The starting design is a 112-residue nanobody set against a resolvase protein from Bacillota, possibly a single domain of it. The structures and binding changes described here are all computed by prediction, and none is measured.

Target sequence: MSSVKFGYMRVSTFDQNLDRQEQQLKEVGCEQIFYEKITGTKRDRPELNRMLEFLRPGDTVIVTDLTRLSCSTKDLLEITELIATKGAHLQSLKES

Starting nanobody: EVQLVESGGGLVQAGGSLRLSCVASGIDISTSAMAWYRQPPGNERDWVATIVRGTTRYADSVKGRFTVSRDNAKNTLYLQMNSLEPEDTATYYCWDNRNLIWGQGTLVTVSS

The two are predicted to dock like this:
Amino acid sequence: MSSVKFGYMRVSTFDQNLDRQEQQLKEVGCEQIFYEKITGTKRDRPELNRMLEFLRPGDTVIVTDLTRLSCSTKDLLEITELIATKGAHLQSLKES
Amino acid sequence: EVQLVESGGGLVQAGGSLRLSCVASGIDISTSAMAWYRQPPGNERDWVATIVRGTTRYADSVKGRFTVSRDNAKNTLYLQMNSLEPEDTATYYCWDNRNLIWGQGTLVTVSS
Repeated sequence: MSSVKFGYMRVSTFDQNLDRQEQQLKEVGCEQIFYEKITGTKRDRPELNRMLEFLRPGDTVIVTDLTRLSCSTKDLLEITELIATKGAHLQSLKES
Repeated sequence: EVQLVESGGGLVQAGGSLRLSCVASGIDISTSAMAWYRQPPGNERDWVATIVRGTTRYADSVKGRFTVSRDNAKNTLYLQMNSLEPEDTATYYCWDNRNLIWGQGTLVTVSS
């Protein structure tokens, strides 16, 4: 069974660290990277939802820091629970 | 020198079919998560389909009518589009989630 490391990036129009996030995720072995550019409402994250639909047991979701997933504690807990329900793991490079 | 090039677009009558190709050069897409997006005239780019490890997912608006496949020997991603509707009119783009690159697009026009 081949597990996959999925990187997830979220950037705003003001965030100039896109290349740095990409480089960090590549360095830890992310094979596929999904990203969201913040436009309109910040609650709509179609790329995150799409990535989560492909998760299999043993996969890992990697972000550079947890704020890339959400700034809301409630939303972050929901995302973390969904990842765990799929048998996958969440890793944050800053918080780990 | 690294690029994705879409082709196969054109004018087609409603109910017809087209097959789009996305040929990669300078990179190997055989292990990449790959996607198709489309941009209708005057609108934002919308997700169409994604393939990861051979599992495919489709937007609700195209499910049952469109099929993604790839030919690793030709380093090519395909989108088979059947039962085309005027609402499918758009420029179609290929996306590589591993290398984070877009193709240049191929225009599909579906006439009624």

Numbering runs sequentially along each chain, with no antibody scheme. The binder's CDR2 gathers around the target's Phe54, which Thr50, Val52, Thr55 and Arg57 all touch, while Arg53 reaches the target's Asp59. In CDR1, the backbone of Thr31 and Ala33 hydrogen-bonds to the target's Gln32. In CDR3, Asn97 pairs with the backbone of the target's Ile33, Trp95 rests on Tyr35, and Leu100 lies against Glu22 and Ile33. From the framework, Tyr37 hydrogen-bonds to the target's Glu47 and Trp47 leans on its Arg50.

Each candidate is compared with the parent sequence, meaning the best design so far. Substitutions always refer to the binder.

The first candidate is R57S, in CDR2, where Arg57 forms a salt bridge with the target's Glu53 and lies against Phe54. The predicted verdict is reduced binding, and the substitution is dropped. Ser57 hydrogen-bonds to Glu53 and still touches Phe54, but so short a side chain probably covers less of the aromatic ring.

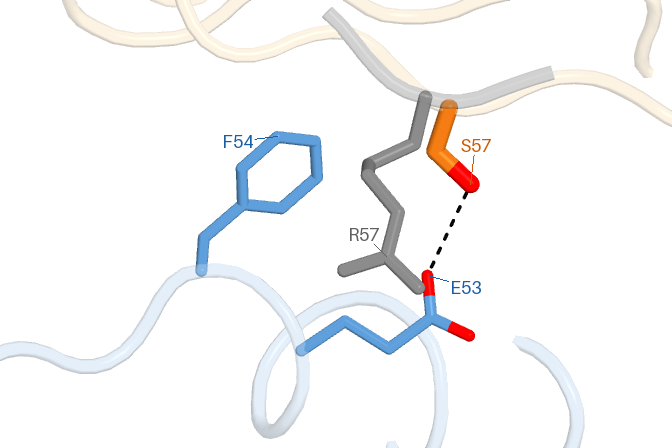
R57S beside the target's Glu53 and Phe54, with the old side chain gray, the new one orange and target residues blue. Throughout, dashed lines are the polar contacts of just the one model drawn; the discussion ignores those that don't recur across predictions.

The next candidate combines R53K with R57E. Besides bridging to the target's Asp59, Arg53 hydrogen-bonds to the Phe54 backbone and packs against Val4 and the like-charged Arg56; Arg57 pairs with Glu53. Provided both substitutions are present, the binder's hold is predicted to loosen sharply. No reliable pose emerges. Glu57 would face another acid, and lysine may not reproduce arginine's hydrogen bonds, but this pair cannot separate those effects.

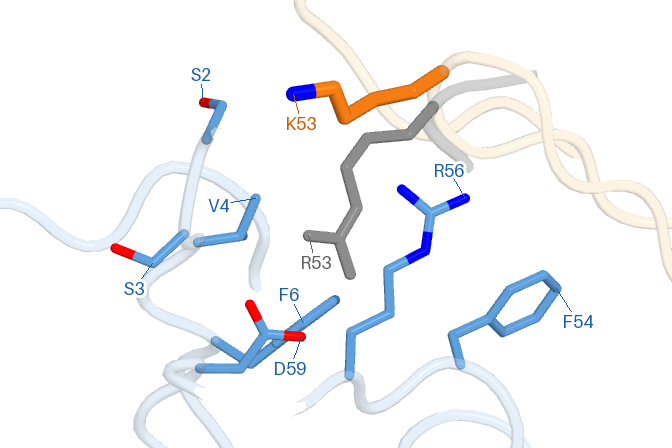
R53K laid onto the parent's pose, near the target's Val4, Phe54, Arg56 and Asp59.

R53L and L100D together alter the partner of the target's Asp59 and the CDR3 leucine that touches Glu22 and Ile33. The computed outcome is a large loss of binding. The model cannot place this binder with confidence. Leucine cannot form a salt bridge, and aspartate would bring negative charge near Glu22, so either could be responsible.

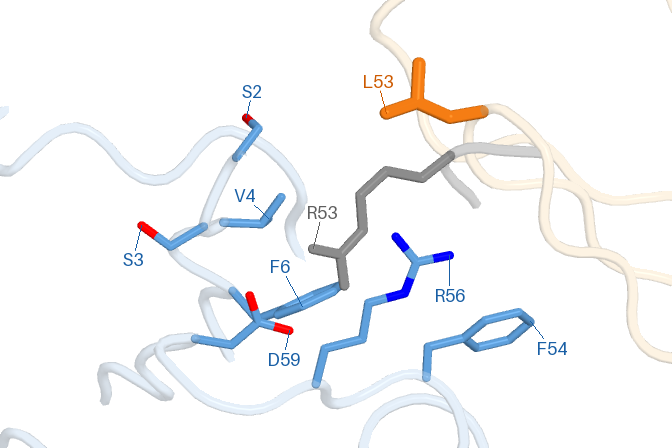
R53L laid onto the parent's pose, near the target's Val4, Phe54, Arg56 and Asp59.

N99R changes a CDR3 asparagine that only grazes the target's Lys26. The predicted verdict is greatly reduced binding, with no dependable pose. The slight original contact does not explain so large an effect, though a long, positive side chain may be unwelcome next to a lysine.

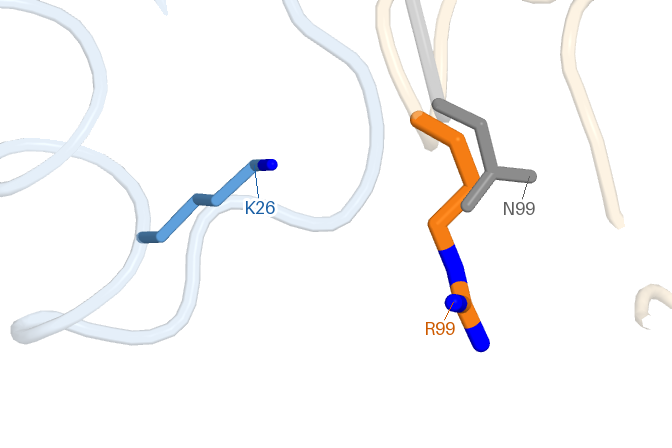
N99R beside the target's Lys26.

R57L returns to the arginine that contacts the target's Glu53 and Phe54. Provided leucine is there, the hold is expected to tighten, and this candidate becomes the parent sequence. Leu57 packs against both residues with no salt bridge. Taken with the serine result, this suggests that the position benefits more from nonpolar bulk over Phe54 than from a polar bond to Glu53. Exposed salt bridges often contribute little because water competes for both charges.

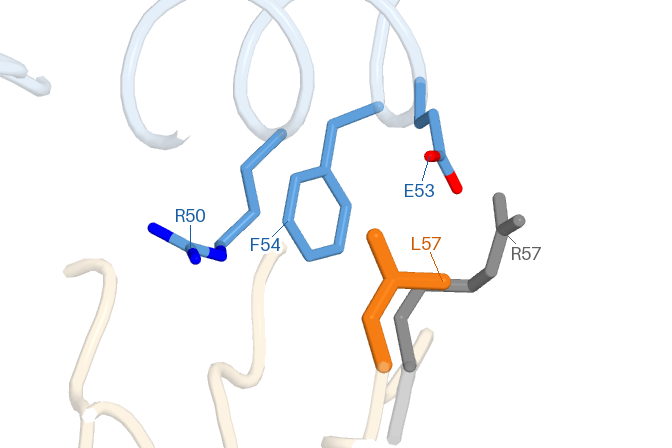
R57L among the target's Arg50, Glu53 and Phe54.

L100P replaces the leucine lying against the target's Glu22 and Ile33. The modelled outcome is a heavy loss of binding, and the binder has no trustworthy placement. Proline has less reach than leucine and restricts the backbone, so it may both remove packing and distort CDR3.

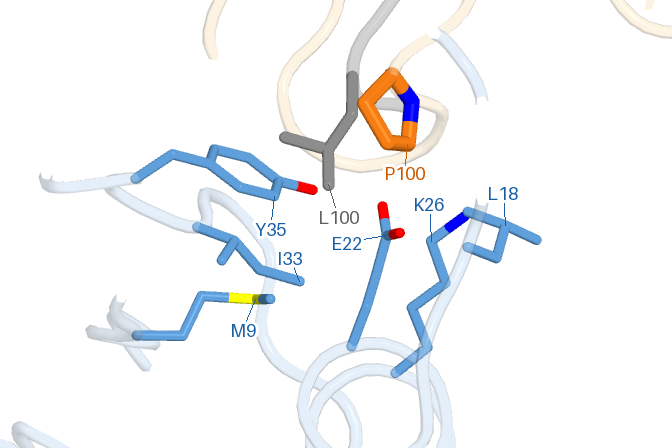
L100P near the target's Glu22, Lys26, Ile33 and Tyr35.

R98Y changes a CDR3 arginine that rests on the target's Glu31. The predicted verdict is improved binding, so the substitution joins Leu57 in the parent sequence. Tyr98 packs against Glu31 and Lys26 and makes a backbone hydrogen bond to Lys26, although the binder's Thr31 loses its bond to Gln32. The added contacts may help, as may removing a positive charge from the neighborhood of Lys26.

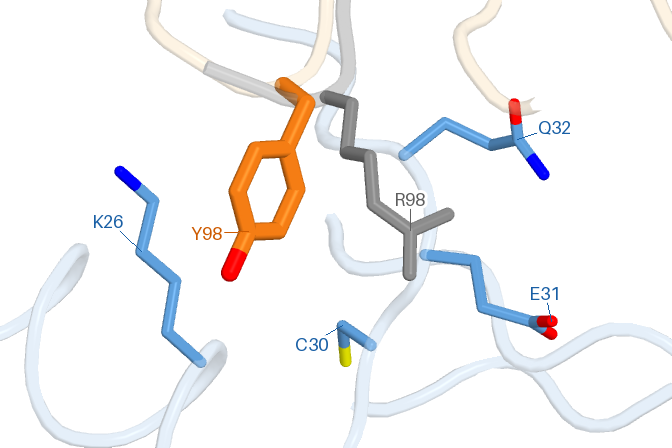
R98Y with the target's Lys26, Cys30, Glu31 and Gln32.

Y98M and N99V come as a pair, replacing that tyrosine at the target's Lys26 and Glu31 and the asparagine that brushes Glu22 and Lys26. Provided both are present, the hold is predicted to tighten, and both are carried forward. Met98 and Val99 make only glancing contact with the target. Elsewhere in the binder, Thr31 regains its bond to Gln32 and Trp95 picks up packing on Tyr35, while Thr55 loses a hydrogen bond to Arg56. The loop may simply sit better, but the direct contacts do not explain the gain, and neither substitution can be credited alone.

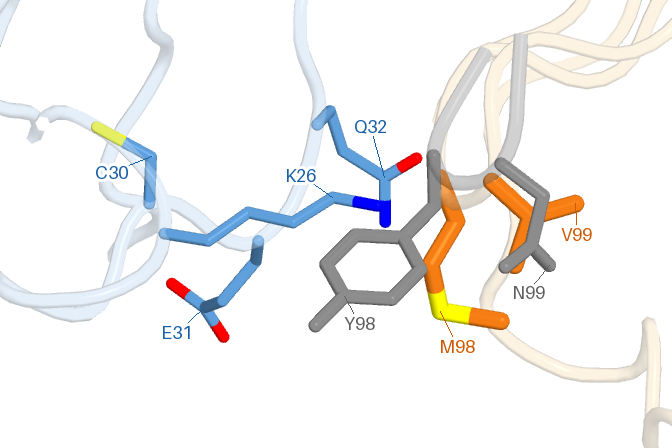
Y98M and N99V with the target's Lys26, Cys30, Glu31 and Gln32.

W95Y exchanges the CDR3 ring that lies on the target's Tyr35. The computed outcome is no real change in binding, and the parent sequence stays. Tyr95 keeps that packing, while the binder's Arg53 gains a hydrogen bond to the Ser2 backbone and Thr55 regains one to Arg56. Either aromatic side chain seems sufficient, and the extra bonds bring no evident benefit.

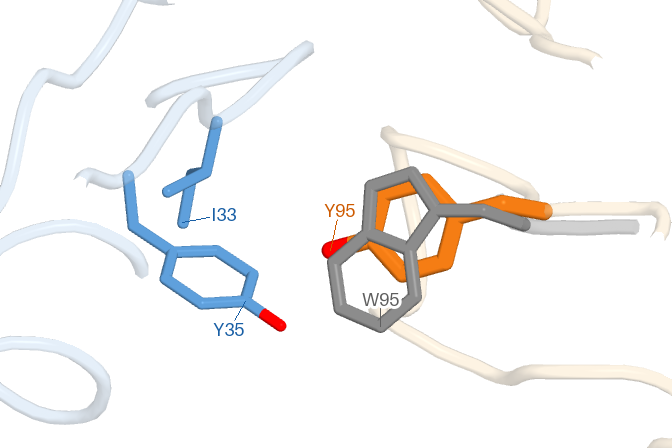
W95Y beside the target's Ile33 and Tyr35.

The next candidate carries T50F and W95I. In the parent sequence, Thr50 sits against the target's Phe34 and Phe54, and Trp95 against Tyr35. The predicted verdict is much weaker binding, without a credible pose. A phenylalanine could crowd the target's rings and isoleucine gives up aromatic contact, but their shares of the loss are unknown.

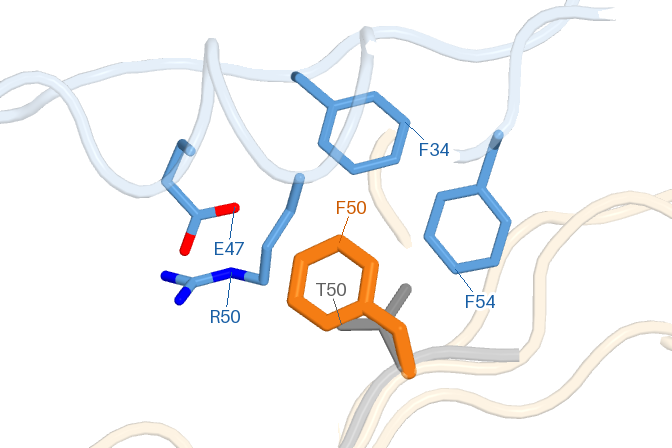
T50F laid onto the parent's pose, among the target's Phe34, Glu47, Arg50 and Phe54.

R53K now appears alone, at the arginine that binds the target's Asp59 and the Phe54 backbone. With lysine in place, the hold is expected to loosen drastically, and no convincing complex forms. Positive charge alone is therefore not enough. Arginine's flat guanidinium group can donate hydrogen bonds in several directions, and probably serves both partners in a way lysine cannot.

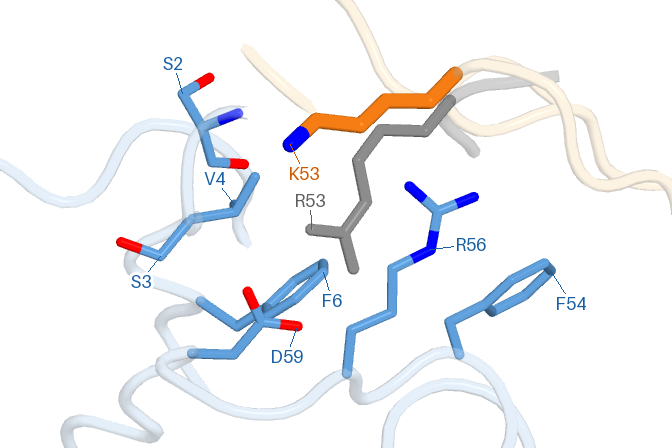
R53K laid onto the parent's pose, beside the target's Val4, Phe6, Phe54, Arg56 and Asp59.

R53F puts an aromatic ring at the same position, where arginine also packs on the target's Val4 and Arg56. The modelled outcome is a large loss of binding, again with the pose unresolved. Phenylalanine offers a flat surface but neither charge nor side-chain hydrogen bonds, which suggests that packing alone cannot stand in for arginine.

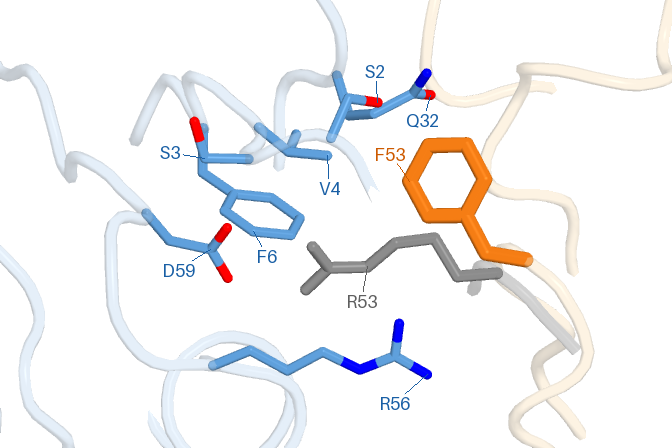
R53F laid onto the parent's pose, near the target's Val4, Phe6, Arg56 and Asp59.

S32F and R53W enlarge a CDR1 serine that skims the target's Gln32 and replace the arginine paired with Asp59. The predicted verdict is sharply reduced binding. No placement is reliable. Losing the arginine could account for this, given the single substitutions at that position, so little can be concluded about Phe32.

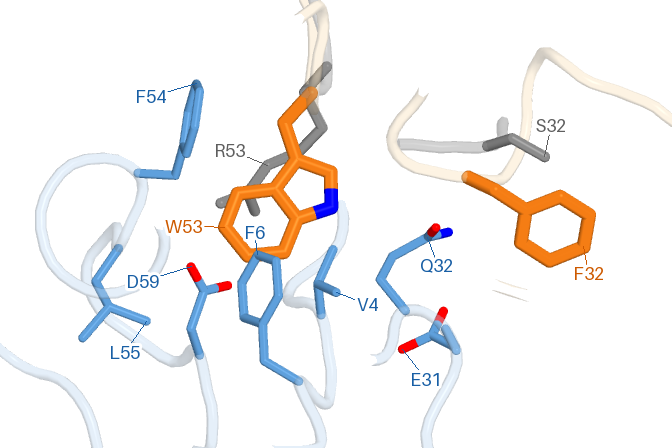
R53W and S32F laid onto the parent's pose, near the target's Val4, Phe6, Gln32, Phe54 and Asp59.

T50Q and L100A change the threonine against the target's Phe34 and Phe54 and the leucine against Glu22 and Ile33. Provided both are present, the hold is predicted to loosen greatly. Here a pose survives: Gln50 still touches the phenylalanines, while Ala100 contacts Tyr35 in place of the leucine's partners. A longer polar group among the rings, lost leucine packing, or both may be the cause.

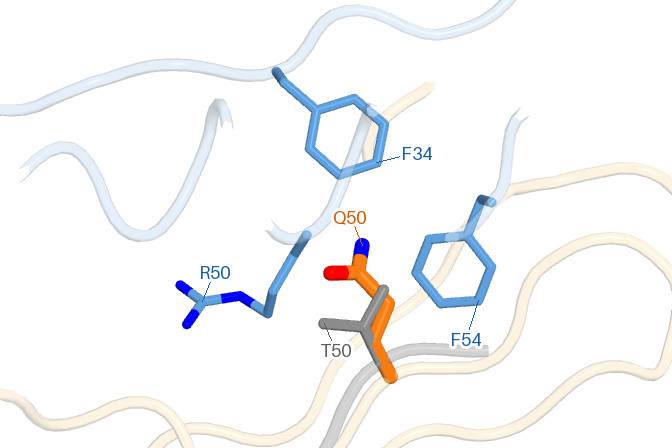
T50Q beside the target's Phe34, Arg50 and Phe54.

V52P replaces the CDR2 valine that packs against the target's Phe6 and Phe54. The computed outcome is a severe loss of binding, with no firm pose. Although proline is also nonpolar, it lacks valine's branch and backbone NH, and could reshape the loop that presents the neighboring Arg53.

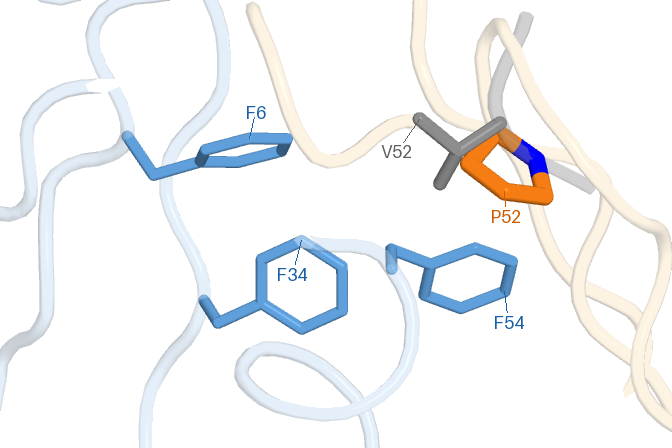
V52P laid onto the parent's pose, among the target's Phe6, Phe34 and Phe54.

T55A is paired with W95Y, changing residues that rest on the target's Phe54 and Tyr35 respectively. The predicted verdict is essentially unchanged binding, so neither is kept. Ala55 still reaches Phe54, and Tyr95 now touches Tyr35 only lightly. Since W95Y alone is also neutral, the threonine's hydroxyl appears dispensable.

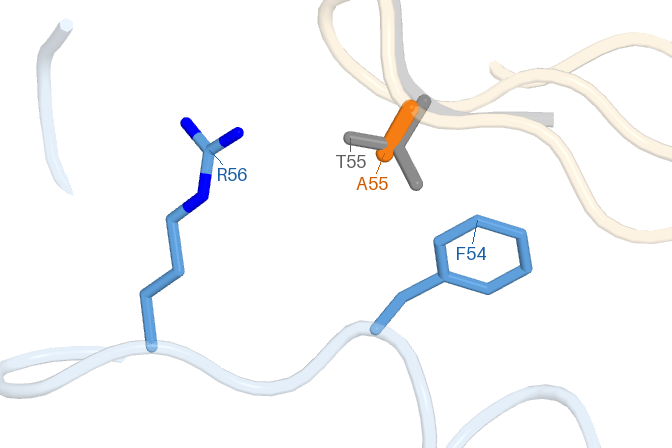
T55A beside the target's Phe54 and Arg56.

S32T adds a methyl group to the CDR1 serine at the edge of the target's Gln32. With threonine there, the hold is expected to loosen, and the parent sequence stands. Contact with Gln32 remains faint, while the binder's Thr55 gains a hydrogen bond to Arg56 and Met98 packs on Glu31. These contacts do not explain the loss; a branched side chain may disturb the shape of CDR1.

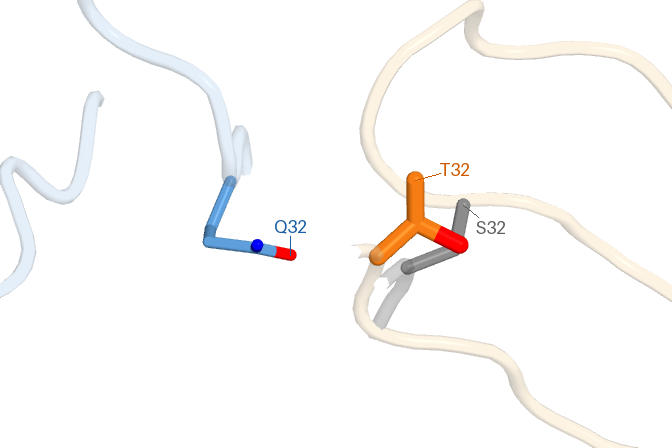
S32T beside the target's Gln32.

T55D introduces an acid where threonine lies against the target's Phe54. The modelled outcome is no real change in binding, and the substitution is left out. Asp55 keeps the Phe54 contact and adds a salt bridge to Arg56. The cost of stripping water from the charges may cancel the attraction, and as with alanine, the position seems tolerant.

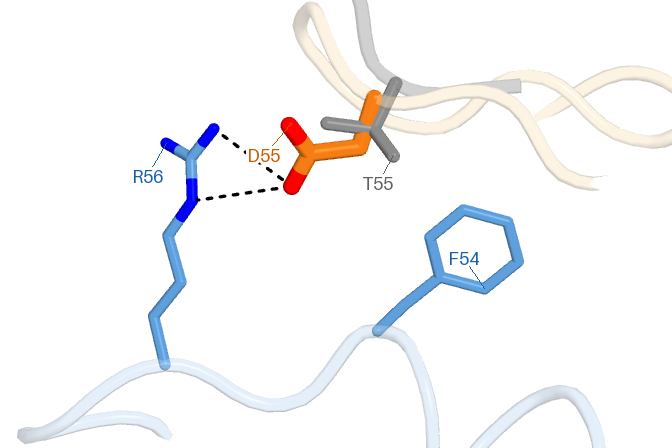
T55D beside the target's Phe54 and Arg56.

T50K places a lysine where threonine meets the target's Phe34 and Phe54. The predicted verdict is greatly reduced binding, and the model settles on no secure pose. A long, charged side chain probably fits poorly against these rings and near the target's Arg50. Every larger residue tried here accompanies a steep loss, which suggests limited room, though only lysine appears in isolation.

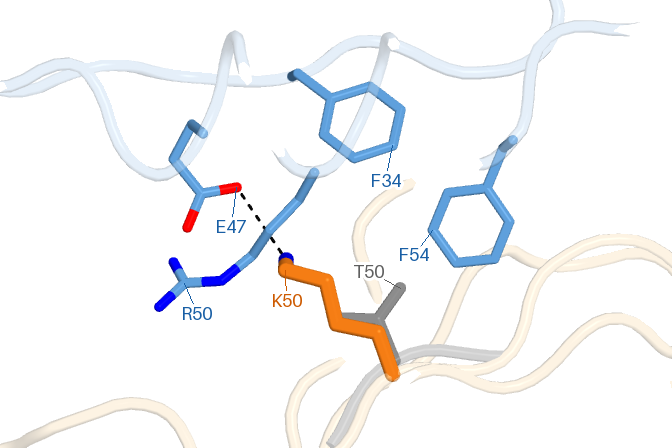
T50K laid onto the parent's pose, among the target's Phe34, Glu47, Arg50 and Phe54.

The best design overall is the candidate that introduces Y98M and N99V, and it differs from the start by R57L, R98M and N99V. Its interface is modelled with confidence, and its predicted binding is far better than that of the starting design.

Final sequence: EVQLVESGGGLVQAGGSLRLSCVASGIDISTSAMAWYRQPPGNERDWVATIVRGTTLYADSVKGRFTVSRDNAKNTLYLQMNSLEPEDTATYYCWDNMVLIWGQGTLVTVSS

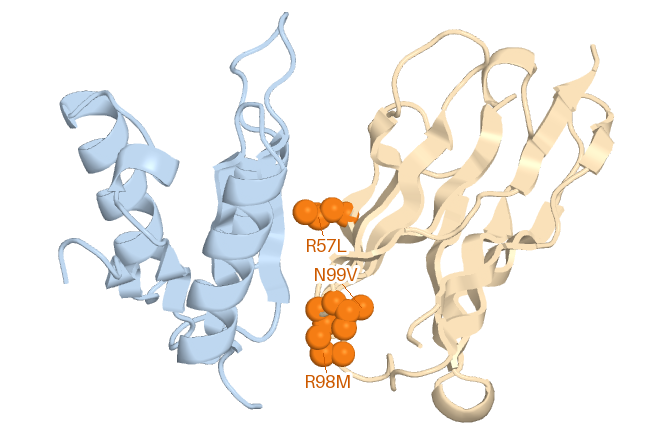
The final complex, with the target pale blue, the binder pale orange and the side chains that differ from the start as orange spheres.

Against this target, the predictions favor a CDR2 that fits closely around Phe54 and the neighboring Phe6 and Phe34. On the binder, that means a compact Thr50, a branched Val52 and a nonpolar Leu57, which in the final design covers the target's Arg50, Glu53 and Phe54. Arg53 is preferred over every replacement tried, probably because it joins a salt bridge to the target's Asp59 with a hydrogen bond to the Phe54 backbone. Position 55 accepts threonine, alanine or aspartate.

In CDR3, the predictions favor an aromatic residue at 95 facing the target's Tyr35, uncharged residues at 98 and 99 near Lys26, and leucine at 100 against Glu22 and Ile33. The binder's Thr31, Ala33, Asn97, Tyr37 and Trp47 make their original contacts in the final design, but are never varied. The substitutions to avoid, by these predictions, are proline at 52 or 100, long or charged side chains at 50, serine at 57, arginine at 99, threonine in place of Ser32, and any loss of Arg53.